The binder, an antibody Fv, covered a largely helical surface of a mycobacterial DUF222 domain-containing protein. The site joined part of a helix near the N-terminus to a later helix and the loops beside them, mixing charged and polar side chains with a patch of leucine and tyrosine.

Target sequence: MEQLLKRVEKGSQVRGSDDDRVLEELKLHRDATPEGDLRSALAWLCNAQSRITSSPTTAHSREVLLAAYEVKRILATAGGTRR

Starting design: VH: EVQLQESGPGLVKPSETLSLTCTVSGFSLTSYDVSWVRQPPGKGLEWLGVMYFVEFANYNSVFKSRLTISKDNSKNQVSLKLSSVTAADTAVYYCARGGVKSLLLDYWGQGTLVTVSS VL: DIVLTQSPDSLAVSLGERATINCRASESLYSSGSNYLHWFQQKPGQPPKLLIYRASNRASGIPDRFSGSGSRTDFTLTISSLQAEDVAVYYCHQDLYFPLTFGGGTKVEIK

In silico complex, binder last:
Amino acid sequence: MEQLLKRVEKGSQVRGSDDDRVLEELKLHRDATPEGDLRSALAWLCNAQSRITSSPTTAHSREVLLAAYEVKRILATAGGTRR
Amino acid sequence: EVQLQESGPGLVKPSETLSLTCTVSGFSLTSYDVSWVRQPPGKGLEWLGVMYFVEFANYNSVFKSRLTISKDNSKNQVSLKLSSVTAADTAVYYCARGGVKSLLLDYWGQGTLVTVSS
Amino acid sequence: DIVLTQSPDSLAVSLGERATINCRASESLYSSGSNYLHWFQQKPGQPPKLLIYRASNRASGIPDRFSGSGSRTDFTLTISSLQAEDVAVYYCHQDLYFPLTFGGGTKVEIK
């Protein structure tokens, strides 16, 4: 997950990232995650990543980063920890 | 009242690192993005990068290998470092606040001139 | 990168007359119902000051002699009756795509 989030952040800094597998990998993590806050944050990140892929605006870049930050925040807490 | 103020050395030697600080007041760095913009004397404006209200930066690719933007929310400071400077980096450097949901630069600091000279 | 081309580079206008400044974007700046093109005024020794945001909205405290129009790739800043204090360089600016970019500027002077 951590390396995948770094790829998300890298892609958000360019217009039209050439890393075309990021959304697929995010969906796999979402689908493997039990219902709860982490799955909800991953769903938001998947939606944001889809928007930036089709329309790489500064607004969509900012939303991707917000969603990625929320996933990181949940992973960093004892209540949301997964190895 | 919203204020931004740039500070740092006015003179930097070639090949060294230019280091500037933007001190903000009247708003929180946890709520607003801050951009750095420069203007070479007698020339136009050039966007360098943004520090988001979350601790993440986006850089103009022209400068990305030399440029670092960081912040300290508790000190109300956004910092700029530009390594390996040349005379082409001589400019007035501004920090400017973005809006809550946009990068619109609605408040600017007064600017600080940095001269790169031997 | 989005290139913003301003015309003219400089403009001399008599007091009380109309000044018109054009900005052309290399790509459309229209997204989600808005045009992400803004206008700044810069007087000597001062930072840029926001005049017009999202093509046509005056910023707080800006006199109504300043107006913006246009859409997508072609934008215009109009000063309906030029005043002495309007002598400045005017820049268009886009924040729709990274990197953020500025036009080359238009210097407005009294004729």

All structures were computed, and every effect on binding reflects how a structure prediction model judged the interface, not a measurement. Numbering runs sequentially along each chain, without an antibody numbering scheme. Binder residues are marked heavy or light, and all others belong to the target. Each variant was built on, and compared with, the best design so far, called the incumbent.

The first variant carried light F98S, replacing a CDR-L3 phenylalanine that lay against T58 and S61. The modelled interface deteriorated. Serine only grazed T58, probably being too small to fill the space, and a hydrogen bond from heavy K64 to Q13 also disappeared.

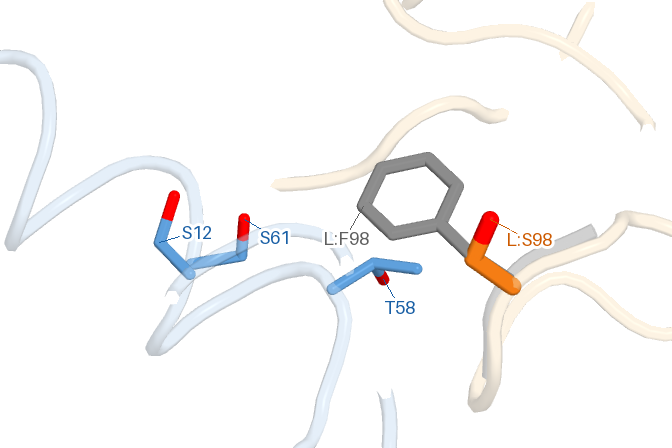
Light F98S beside target S12, T58 and S61, with the old side chain gray, the new one orange and target residues blue. Here and below, any dashes link polar atoms that lie close in one sampled model; only those that persist from model to model count as bonds in the text.

Heavy D33I replaced the CDR-H1 aspartate that formed a salt bridge with R62. The predicted loss was large, and the complex could not be modelled confidently. Isoleucine cannot balance an arginine's charge, so the ion pair was probably an anchor.

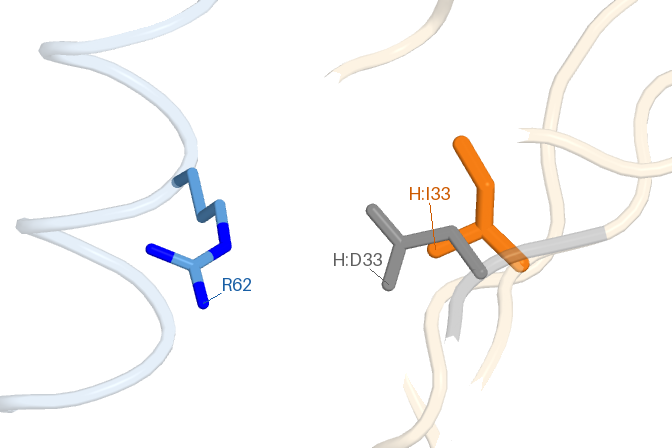
Heavy D33I near target R62.

Light E27T changed another salt-bridge partner, the CDR-L1 glutamate paired with R15. Predicted affinity was essentially unchanged. Threonine made no lasting contact, and both light Y97's packing on R15 and heavy K64's bond to Q13 lapsed, suggesting that these interactions contributed little.

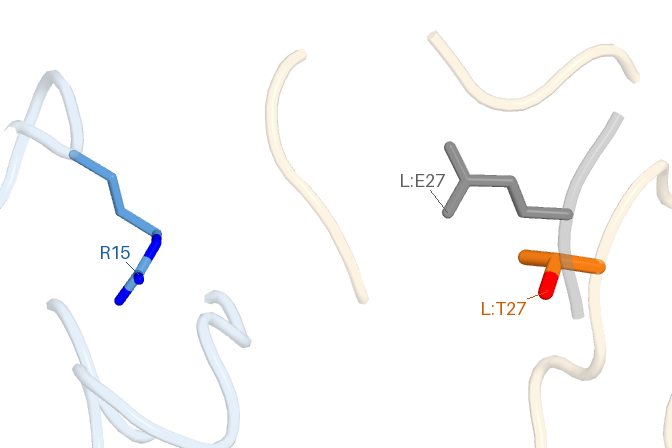
Light E27T near target R15.

Light L96Y altered a CDR-L3 leucine that rested on T57 while its backbone hydrogen-bonded to T58. This variant was predicted to bind worse. No reliable pose emerged, but the bulkier ring may have disturbed the close backbone pairing.

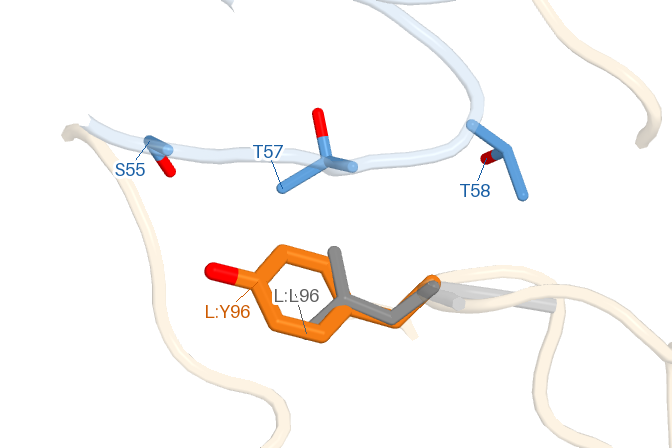
Light L96Y beside target S55, T57 and T58.

Light F98W returned to the phenylalanine lying against T58 and S61. The modelled interface improved, and this variant became the incumbent. Tryptophan kept both contacts and added hydrogen bonds to S61 and the S12 backbone. Its larger ring and polar NH apparently suited this polar spot between the helices.

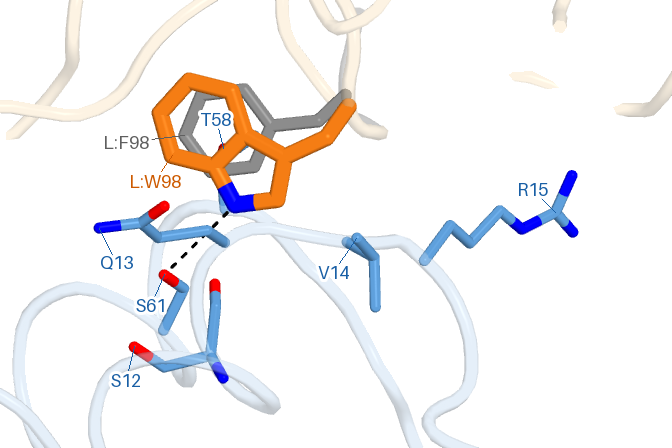
Light F98W among target S12, Q13, V14, R15, T58 and S61.

Heavy F53I replaced a CDR-H2 phenylalanine packed against R62 and L66. The result was a large predicted gain, and the mutation was carried forward. Isoleucine touched only L66, but the heavy E55 backbone now hydrogen-bonded to Y69, and heavy F56 packed against that tyrosine. The smaller side chain probably let the whole loop settle onto the helix.

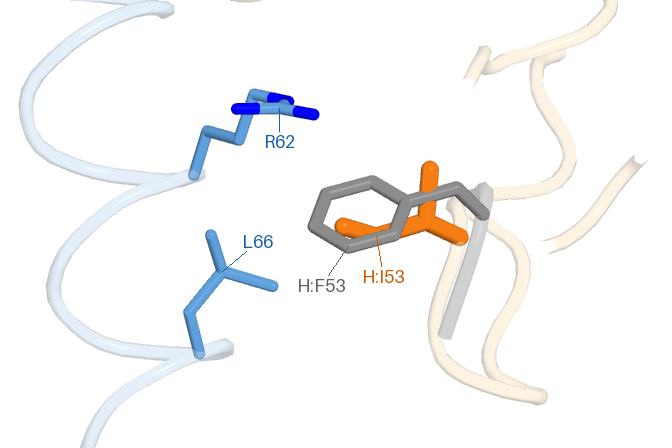
Heavy F53I beside target R62 and L66.

Heavy F56Y added a hydroxyl to the CDR-H2 ring that now contacted E9, Q13, L65 and Y69. It was predicted to weaken binding. Tyrosine hydrogen-bonded to E9 but left Q13, and two backbone hydrogen bonds vanished, from heavy E55 to Y69 and from heavy V100 to R62. In this setting, the new bond may not have repaid the altered packing.

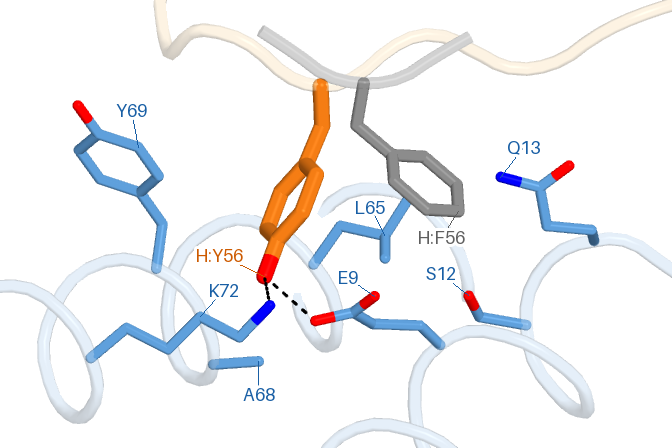
Heavy F56Y among target E9, Q13, L65 and Y69.

The next variant combined heavy I53E, heavy N58F and light W98N. The old residues touched L66, Q13 and the surface around S12, V14, T58 and S61, respectively. Predicted affinity was much lower. The glutamate gained a salt bridge to R62 and the phenylalanine still met Q13, but the asparagine retained only T58. Losing the tryptophan's broad contact was a plausible cause, though not separable from the other changes.

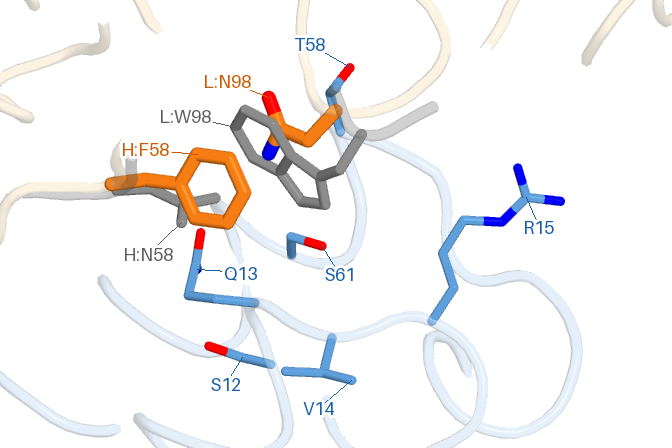
Light W98N and heavy N58F near target Q13, V14, T58 and S61.

Heavy F56Y was then joined by heavy K101G, in CDR-H3, and light S31Y, in CDR-L1. The lysine had only brushed R62, and the serine T57. The modelled interface deteriorated. Light Y31 spread over S55, T57 and H60, but heavy Y56 again left Q13 and the same two backbone bonds were lost, so the cost may have resembled that of heavy F56Y alone.

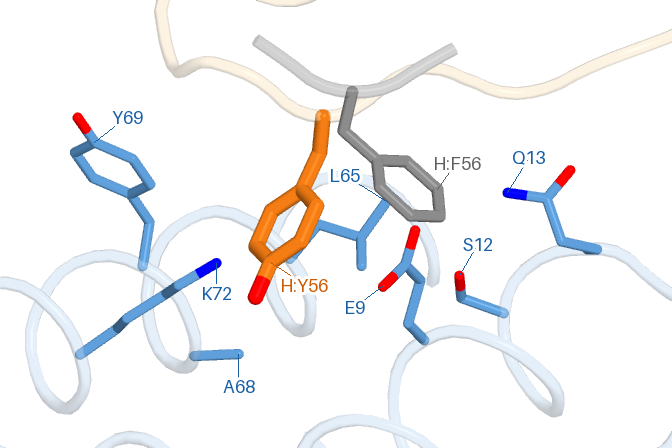
Heavy F56Y among target E9, L65, A68 and Y69.

Another variant combined heavy F56Y and light S31R with heavy L103S, which replaced a CDR-H3 leucine lying against T58. It was predicted to bind worse. The arginine hydrogen-bonded to S55, but heavy S103 lost its hold on the target and heavy Y56 no longer packed on Q13 or Y69. Reduced packing may have outweighed the added polar contacts.

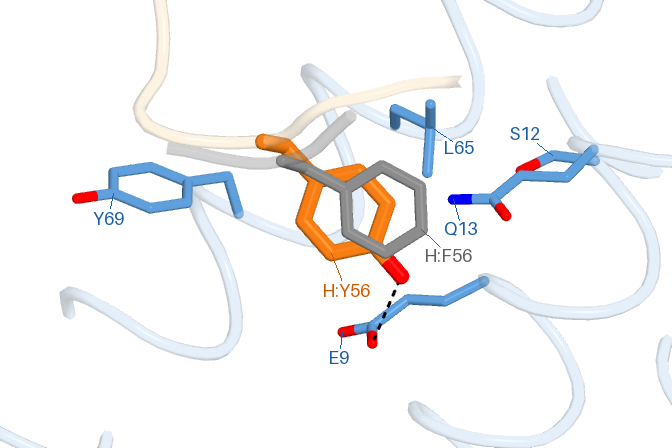
Heavy F56Y near target E9, Q13, L65 and Y69.

Light S31Y was next tested alone, replacing the serine that skimmed T57. There was no appreciable predicted change, and the incumbent stayed. The ring again covered S55, T57 and H60, so extra contact at this edge seemed to offer little.

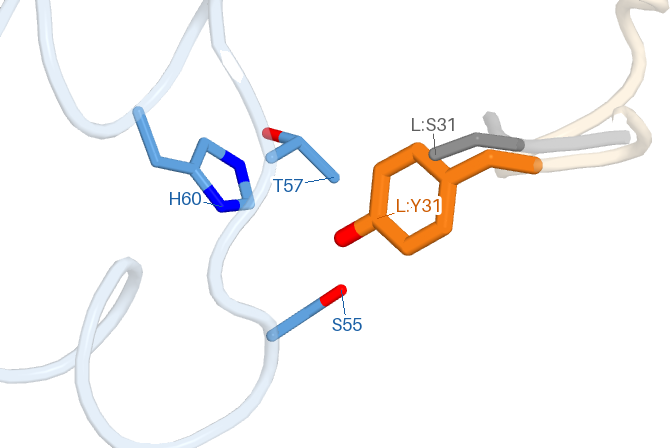
Light S31Y beside target S55, T57 and H60.

Heavy E55L, heavy L103P and light L100W came together. The glutamate's backbone had bonded to Y69, the heavy leucine had packed against T58, and the light leucine, in CDR-L3, had scarcely reached T58. The outcome was a predicted loss. The new tryptophan packed on T58, but the proline made no stable contact, the bond to Y69 disappeared and light W98 lost its packing on S61. Together, these changes probably gave up more than they added.

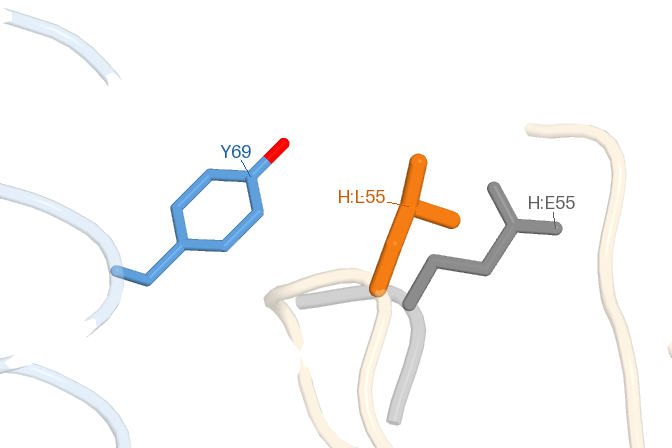
Heavy E55L beside target Y69.

Heavy F56Y, A57V and N58H changed three consecutive CDR-H2 residues, all touching Q13, the alanine through a backbone hydrogen bond. Predicted affinity was lower. Tyrosine bonded to E9 and K72, and histidine to Q13, but valine lost the alanine's bond and light W98 withdrew from S12 and V14. The new hydrogen bonds apparently did not compensate.

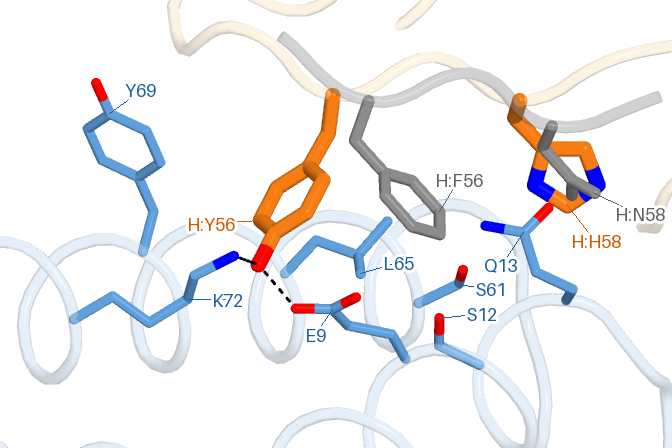
Heavy F56Y and N58H near target E9, Q13, L65, Y69 and K72.

Heavy E55S, F56R and V100E replaced the ring over L65 and Y69 and the residues whose backbones bonded to Y69 and R62. The modelled interface deteriorated sharply. The pose shifted, and neither serine nor glutamate held a contact. Arginine paired with E9 but approached the like-charged K72 and lost the aromatic packing, a likely part of the cost.

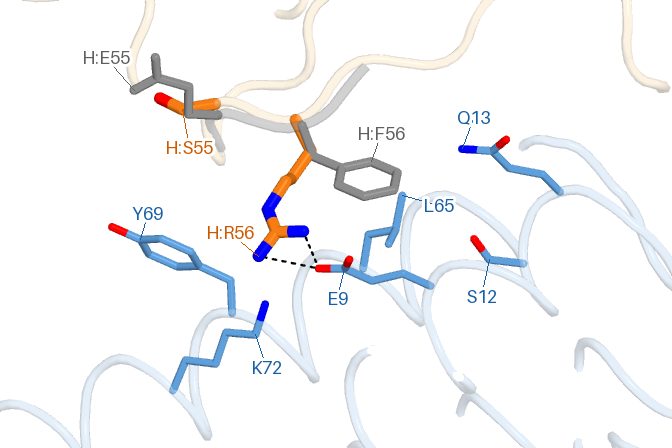
Heavy F56R and E55S near target E9, L65, Y69 and K72.

Heavy N58Y, light W98K and light L100H altered the asparagine against Q13, the tryptophan spanning S12 to S61, and the leucine grazing T58. This variant was predicted to bind much worse. Tyrosine stayed against Q13, lysine hydrogen-bonded to Q13 and S61, and histidine bonded to T58. The tryptophan's packing was gone, however, consistent with a preference for a large ring there, although the three effects were not separated.

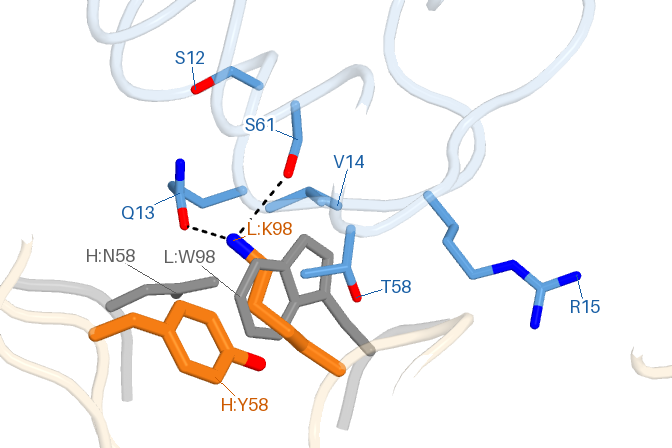
Light W98K and heavy N58Y near target Q13, V14, T58 and S61.

Heavy K101G, on its own, removed the lysine side chain at the fringe of R62. Predicted affinity held about level, and the incumbent remained. Glycine was equally marginal, and heavy V100 lost its backbone bond to R62, suggesting that both the lysine and that bond were dispensable.

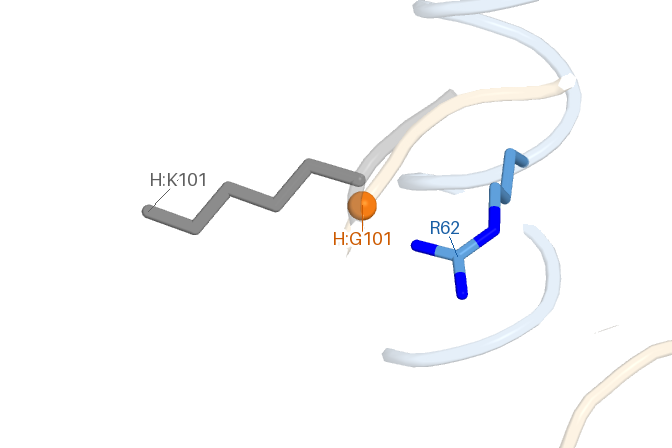
Heavy K101G near target R62.

Heavy F56Y and K101G were also combined with light S32D, at a CDR-L1 serine with no persistent target contact. The combination was predicted to strengthen binding and became the incumbent. This time heavy Y56 kept all four of the phenylalanine's contacts, including Q13. Heavy Y52 gained packing and a hydrogen bond with Q13, and heavy N58 bonded to its backbone, perhaps offsetting lost bonds from heavy V100 to R62 and light W98 to S12. The same heavy mutations had given a predicted loss alongside light S31Y, which hints at a role for the aspartate. It only grazed H60, however, and was never tested alone, so its own contacts did not explain the gain.

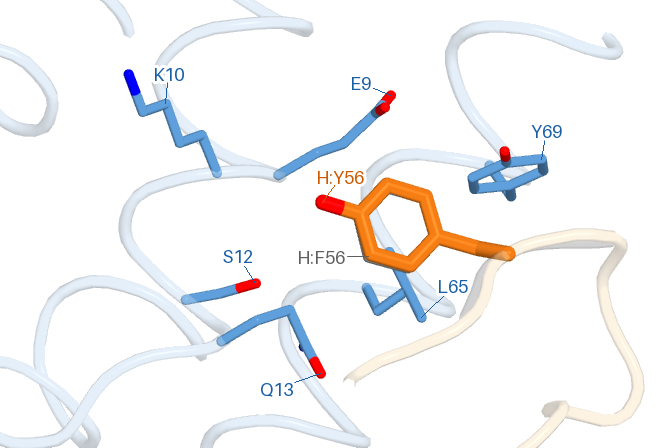
Heavy F56Y among target E9, Q13, L65 and Y69.

This was the best design overall, carrying heavy F53I, F56Y and K101G with light S32D and F98W. Its interface was modelled confidently, and it was predicted to bind much better than the starting design.

Final design: VH: EVQLQESGPGLVKPSETLSLTCTVSGFSLTSYDVSWVRQPPGKGLEWLGVMYIVEYANYNSVFKSRLTISKDNSKNQVSLKLSSVTAADTAVYYCARGGVGSLLLDYWGQGTLVTVSS VL: DIVLTQSPDSLAVSLGERATINCRASESLYSDGSNYLHWFQQKPGQPPKLLIYRASNRASGIPDRFSGSGSRTDFTLTISSLQAEDVAVYYCHQDLYWPLTFGGGTKVEIK

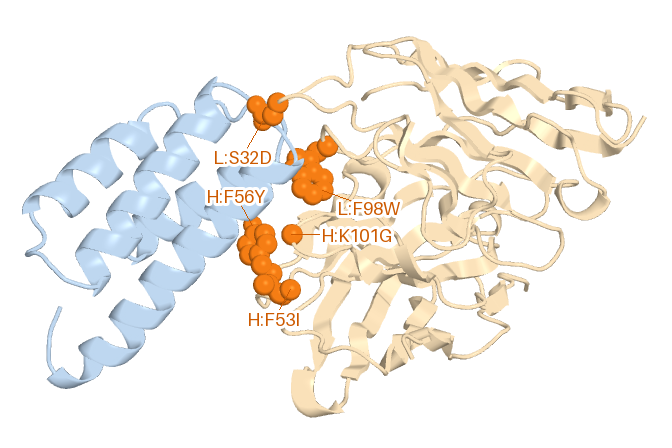
The final complex, with the target pale blue, the binder pale orange and side chains that differ from the start shown as orange spheres.

Against this target, the predictions favored an acidic partner for R62 at heavy 33, leucine at light 96 with its backbone paired to T58, and a large aromatic, best tryptophan, at light 98 against V14, T58 and S61. On the L65, L66 and Y69 patch they favored a compact hydrophobic residue at heavy 53 and a ring at heavy 56, where tyrosine accompanied a gain only when it also packed on Q13. The best design further engaged Q13 through hydrogen bonds from heavy Y52 and N58. The salt bridge to R15, the lysine at heavy 101 and added bulk at light 31 mattered little. The predictions argued against removing the charge facing R62, placing tyrosine at light 96, or trading aromatic packing for polar or charged side chains, even when those formed new bonds.